The starting design is an 89-residue helical minibinder set against an XRE-family transcriptional regulator from Paenibacillus.

Target: MTFGERLKELREQRNMTQQDVAIAVNKSRTDIAGYETKGTSPNIETVRRLADLFKVSIDYMFGRTNDPYQLFTREEDMSPEQKNVIYRIAELIKNDLTKTDLISAIDFFEFLNQRNLQRKK

Starting binder: SNIDPDEMIDIIKALAAIVQAIQLLVDEGDSTKEDLEIYIEITKVIISISEFLMDEVKDIYRPQYEGLKIVYKRAKKLLKRLEKELKKQ

This is the structural model for those sequences.
Amino acid sequence: MTFGERLKELREQRNMTQQDVAIAVNKSRTDIAGYETKGTSPNIETVRRLADLFKVSIDYMFGRTNDPYQLFTREEDMSPEQKNVIYRIAELIKNDLTKTDLISAIDFFEFLNQRNLQRKK
Amino acid sequence: SNIDPDEMIDIIKALAAIVQAIQLLVDEGDSTKEDLEIYIEITKVIISISEFLMDEVKDIYRPQYEGLKIVYKRAKKLLKRLEKELKKQ
């Protein structure tokens, strides 16, 4: 998938026009159309703004990964904020989670799953 | 469903963080049999949630679908690891 194809897909999935994207990243609609159809890559700053707008990684925008969110970063590459979140969750699971909490979570999930199975096609 | 695509991203990141947290706990090497049983149940819930949410966003939100698929695959791999560790007990 090319950069232009991915840009169009991300834009359409959020119900945005080319003009909506152009405004968000300080470009013209014609620039956005060119990125989508002509295989022209924007400059790095515009790529960054597009990635920020759609909340995906730059590598995902260029099709270098199928991981849009950098979900399983190696520990040595994690930011301090990512590490803190993960370590706090580990501490919660190790020290604070009870069988009662687990049963409650399972019951809630089963409730949601039962609702989904009842949905019409 | 009408899940906000940005809220879905937060959910996906939270599920991934839980999988990573369990991986860290198992890597520490001091998990008891009871610990592993709890981790297995949590991991099974994450697998089920990921599969459910993949259906909700399929053909609607490709980045969220791809993110959920990554969480799903990693959680299934973790489950196999946990089951092997439990057998060693």

Binder helix 1 runs from target R14 and K55, past the loop bearing Y69, L71 and F72, to the helix spanning I86 to K94. Helix 2 reaches target I93, F109 and N116, while helix 3 meets target L10, Y60 and that same loop. All structures and binding outcomes here are computed, not measured. Each step modifies the baseline, the best design so far, and residues belong to the binder unless assigned to the target.

The first step is D30N+E66D. D30 forms a salt bridge with target K94, and E66 grazes target Y60, N66 and P68. Predicted affinity holds steady. N30 has no lasting partner, while D66 hydrogen-bonds to target Y60, possibly offsetting the lost bridge.

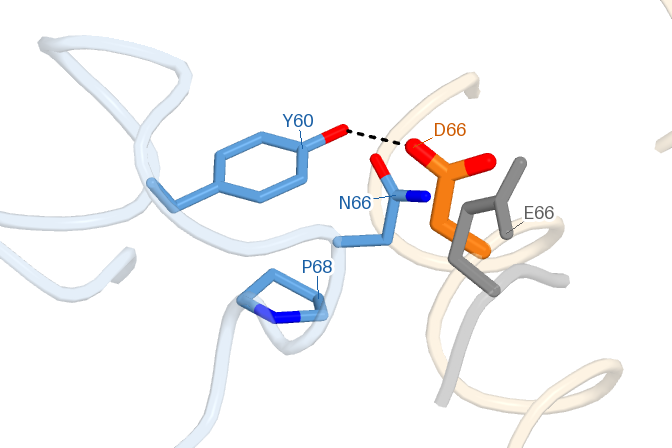
E66D beside target Y60, N66 and P68, with the old side chain gray, the new one orange and target residues blue. Dashes in these pictures mark polar contacts in a single prediction; the text goes by what most predictions agree on, which may be fewer bonds.

In V19I+R62H, V19 rests on target F72, and R62 pairs with target E9 and hydrogen-bonds to the target Q13 backbone. Bearing these replacements, the binder is predicted to bind with much the same strength. I19 keeps its contact and H62 only brushes the target, suggesting that the arginine's bonds are dispensable.

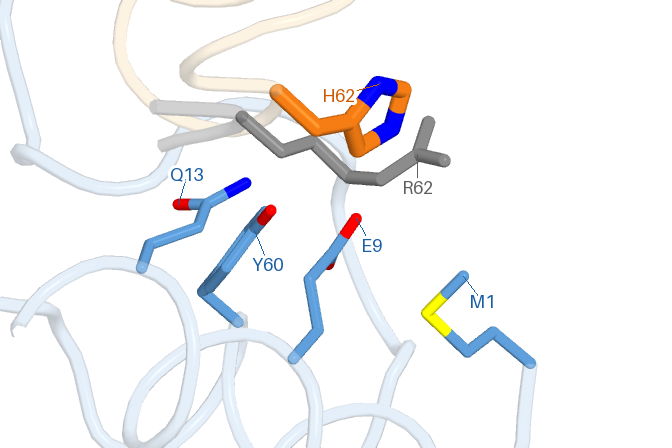
R62H with target M1, E9, Q13 and Y60.

Next comes D6N+I70L. D6 bridges to target R14 and K55, and I70 lies against target D67, L71 and F72. With this pair, the modelled grip is about the same. N6 still touches target K55 and L70 retains target D67 and F72, which apparently suffices without the salt bridges.

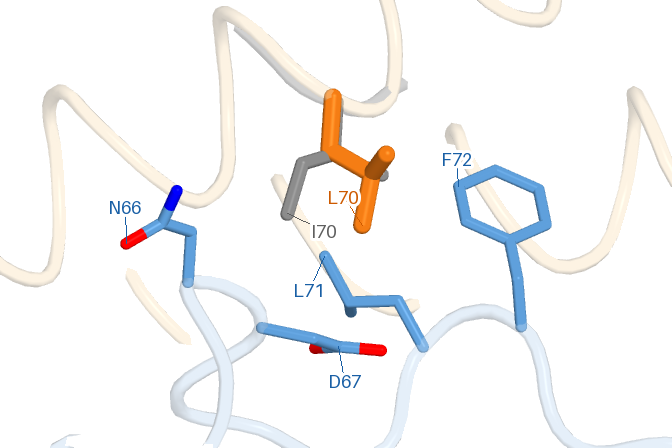
I70L with target N66, D67, L71 and F72.

I9W+L25M alters helix 1, where I9 sits against target K55 and Y69, and L25 against target A90, I93 and K94. For this variant, predicted affinity falls sharply. No reliable binding arrangement emerges, so contacts cannot explain the loss, although tryptophan may be too bulky for an isoleucine site.

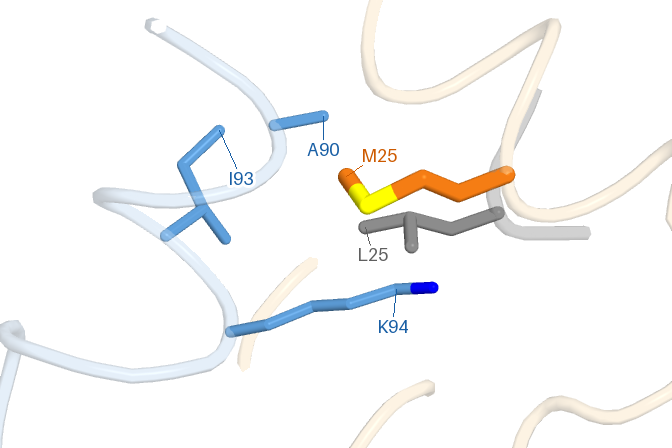
L25M with target A90, I93 and K94.

I9K+P63Y replaces the same isoleucine along with P63, which nestles among target L10, V56, Y60 and P68. The computation gives weaker binding. K9 hydrogen-bonds to the target K55 backbone and Y63 to target Q13, but Q64 loses its backbone hydrogen bond with target Y69. Charge at position 9 or bulk at 63 may outweigh the added contacts.

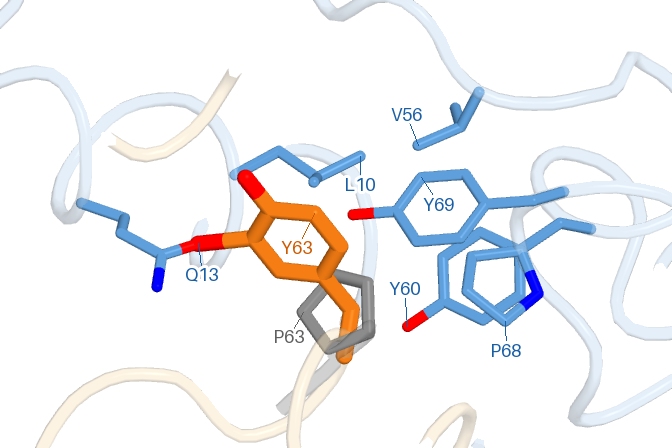
P63Y with target L10, Q13, V56, Y60, P68 and Y69.

Q64L+I70T concerns Q64, with its backbone bond to target Y69, and I70, on the target's D67–F72 stretch. The variant is predicted to engage the target about as strongly as the baseline. Both sets of contacts survive, plausibly because a backbone bond needs no particular side chain and threonine retains isoleucine's branched shape.

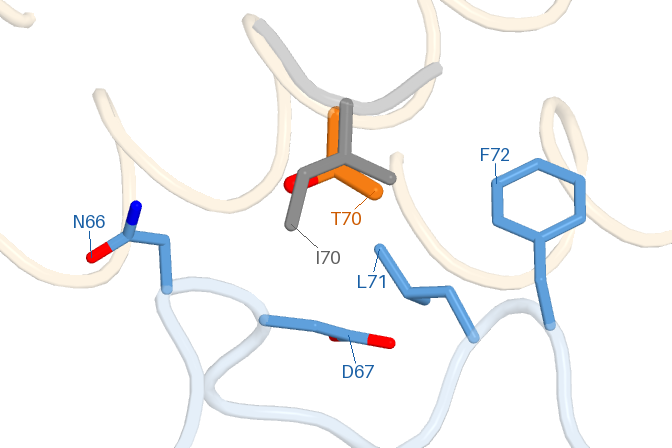
I70T with target N66, D67, L71 and F72.

D6F+Q20E removes the aspartate paired with target R14 and K55 and changes Q20, which contacts target F72 and I86. Expected affinity is essentially unchanged. F6 lies along both basic side chains and E20 keeps the glutamine's neighbours, again suggesting that position 6 needs no charge.

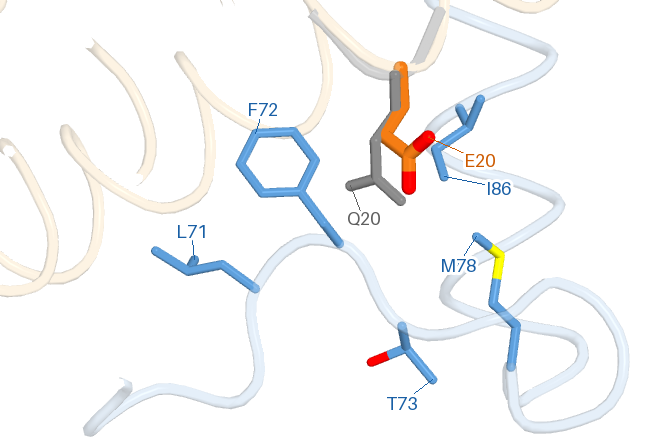
Q20E with target L71, F72, T73, M78 and I86.

In Y61E+R62L, Y61 skims target Q13, and R62 bonds with target E9 and Q13. So modified, the binder has about the same predicted strength. E61 makes only glancing contacts and L62 rests against target Q13. As with histidine, losing the bridge to target E9 seems to cost little.

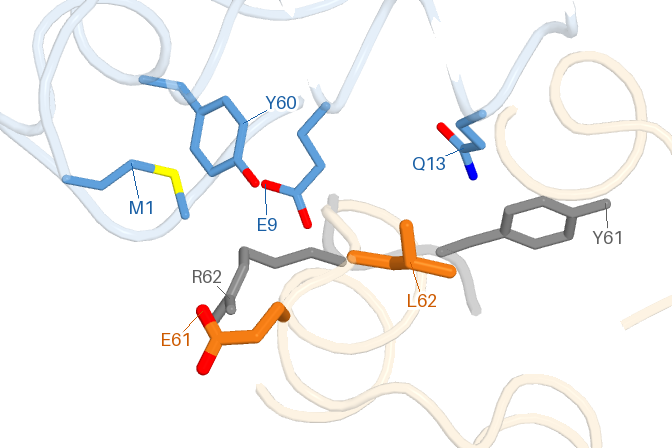
Y61E+R62L with target M1, E9, Q13 and Y60.

F52M+E56R changes helix 2, where F52 touches target N116 and E56 pairs with target R119. With both replacements, the computed grip is comparable. M52 contacts target N113 instead, and R56 hardly reaches the target. Tolerance of a charge reversal suggests that this end of the helix contributes little.

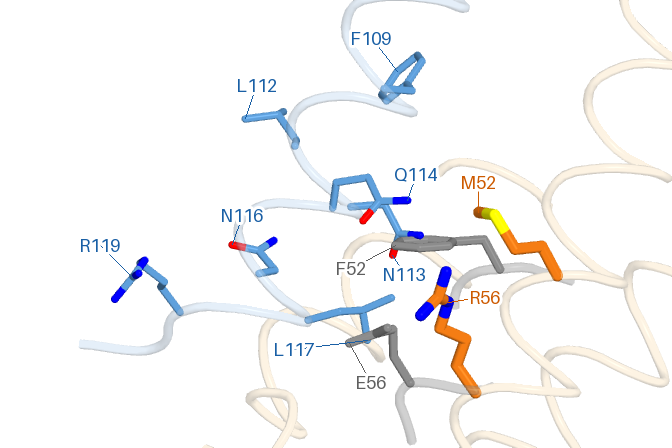
F52M+E56R with target F109, L112, N113, Q114, N116, L117 and R119.

L24E+P63M replaces L24, which leans on target Y87, and the proline beside target V56 and P68. Relative to the baseline, predicted affinity drops steeply. E24 sits near target E75, where like charges probably repel. M63 loses target V56 and P68, and the Q64 backbone bond to target Y69 disappears again. Either replacement could be responsible.

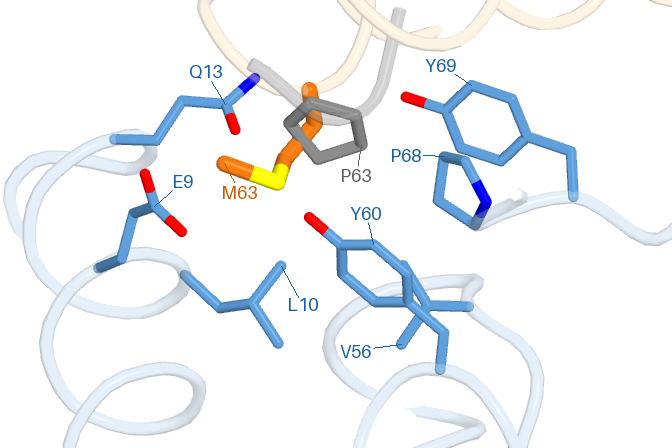
P63M with target E9, L10, Q13, V56, Y60, P68 and Y69.

In A16L+E41Y, A16 lies against target L71 and F72, while E41 only approaches target L102 and I106. Much weaker binding is computed. Y41 reaches target I106, but L16, V19, Q20 and V71 all lose target F72. The larger leucine probably displaces this ring from its seat, though the tyrosine's part cannot be separated.

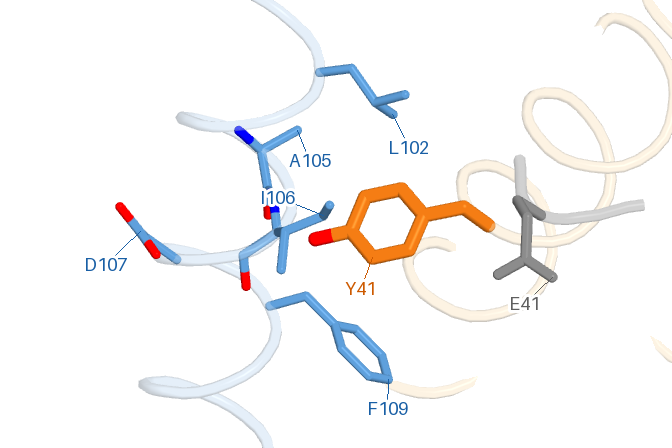
E41Y with target L102, A105, I106, D107 and F109.

K13Y+I18L changes residues with marginal contacts, K13 to target Y69 and L71, and I18 to target I89 and I93. The variant is expected to engage the target much as the baseline does. Y13 settles against both its neighbours and hydrogen-bonds to the target Y69 backbone, while L18 stays marginal. The contacts do not explain why no gain follows.

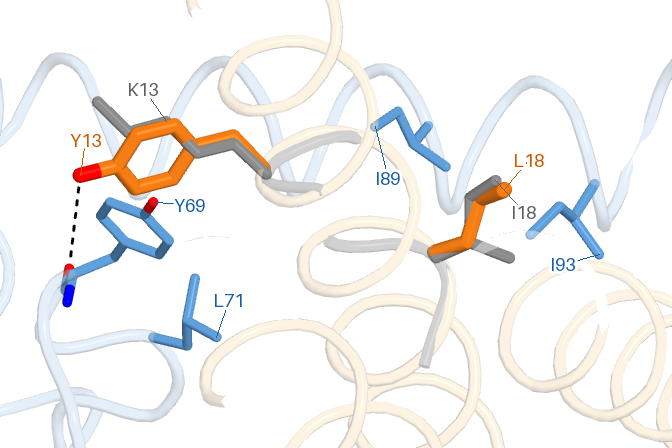
K13Y+I18L with target Y69, L71, I89 and I93.

A21P+R74V replaces A21, against target I89 and A90, and R74, against target F72. Through these changes, predicted affinity falls. Both residues keep their partners, and P21 adds target I86. Lost contacts at these sites are thus no explanation, but proline lacks a backbone NH and may strain helix 1.

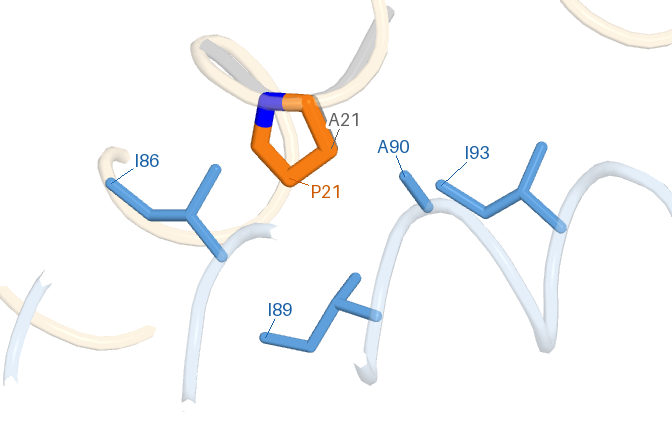
A21P with target I86, I89, A90 and I93.

In A17N+I49K, A17 is just within reach of target V85, I86 and I89, and I49 rests on target F109. Bearing this pair, the binder is predicted to bind more strongly, and it becomes the baseline. N17 meets target I86, while K49 contacts target I106 and forms salt bridges with target D107 and E110. Lysine plausibly suits this acidic patch, but credit may be shared, especially as I3 and E7 also gain contacts.

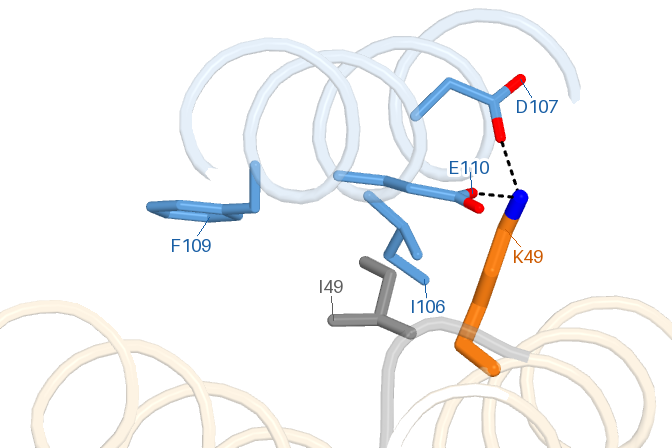
I49K with target I106, D107, F109 and E110.

On that background, E7R+E41S replaces E7, hydrogen-bonded to target N116, and E41, now against target K99. With these replacements, the modelled grip barely changes. R7 loses the hydrogen bond and S41 still touches target K99, so neither glutamate appears essential.

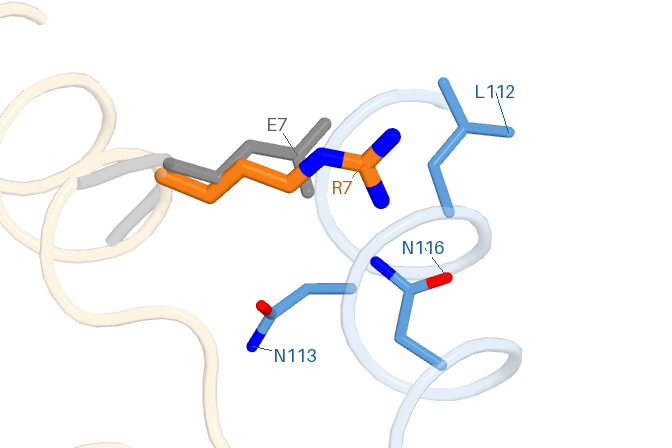
E7R with target L112, N113 and N116.

I3E+L24N makes polar residues of I3, which contacts target L117, and L24, which contacts target Y87. For this variant, expected affinity declines. The binder shifts, E3 finds no stable partner, and N24 hydrogen-bonds to the target E76 backbone. Together with L24E, this suggests that position 24 prefers a nonpolar side chain, although neither variant isolates it.

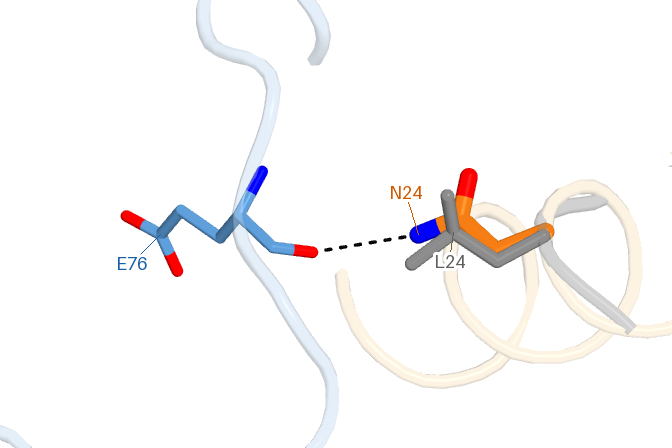
L24N with target E76, the old binder superimposed on the new pose.

Q64N+R74H revisits the glutamine with a backbone bond to target Y69 and the arginine against target F72. The computation gives tighter binding, and both replacements are retained. N64 hydrogen-bonds to target Y69, H74 stays on target F72, and Y61 gains target L10 and a hydrogen bond to target R14. A shorter amide and a ring beside the phenylalanine may seat helix 3 better, but their effects are not separated.

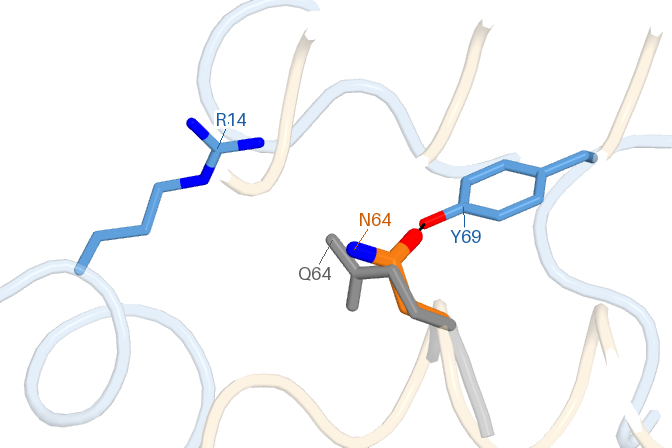
Q64N with target R14 and Y69.

The best design overall carries A17N+I49K+Q64N+R74H. Its predicted binding is far stronger than that of the starting design, and its interface is modelled with confidence.

Final binder: SNIDPDEMIDIIKALANIVQAIQLLVDEGDSTKEDLEIYIEITKVIISKSEFLMDEVKDIYRPNYEGLKIVYKHAKKLLKRLEKELKKQ

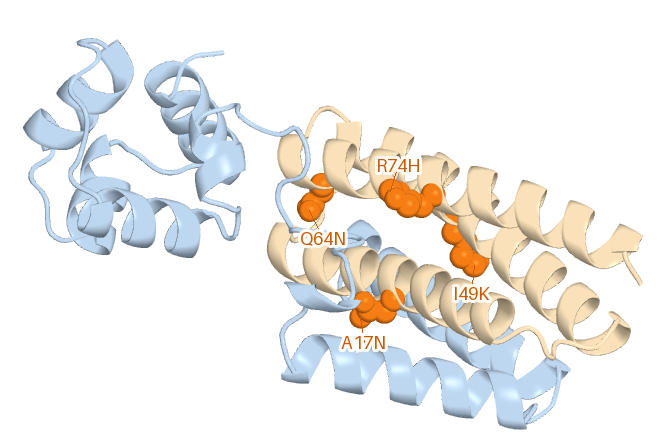
The final complex, with the target pale blue, the binder pale orange and side chains that differ from the start as orange spheres.

Although every replacement was tested in a pair, the predictions favor a closely fitted, largely nonpolar centre: isoleucine at 9 against target K55 and Y69, alanine at 16 beside target L71 and F72, alanine at 21 and leucines at 24 and 25 along the target's Y87–K94 stretch, and proline at 63 among target L10, V56, Y60 and P68. Around it they favor asparagine at 17 with lysine at 49, facing target I86 and E110 respectively, and asparagine at 64 with histidine at 74, facing target Y69 and F72. Salt bridges from positions 6, 30, 56 and 62 appear optional. They disfavor bulk at 9, 16 or 63, charge at 9, proline within helix 1, and polar residues at 24, particularly an acid near target E75.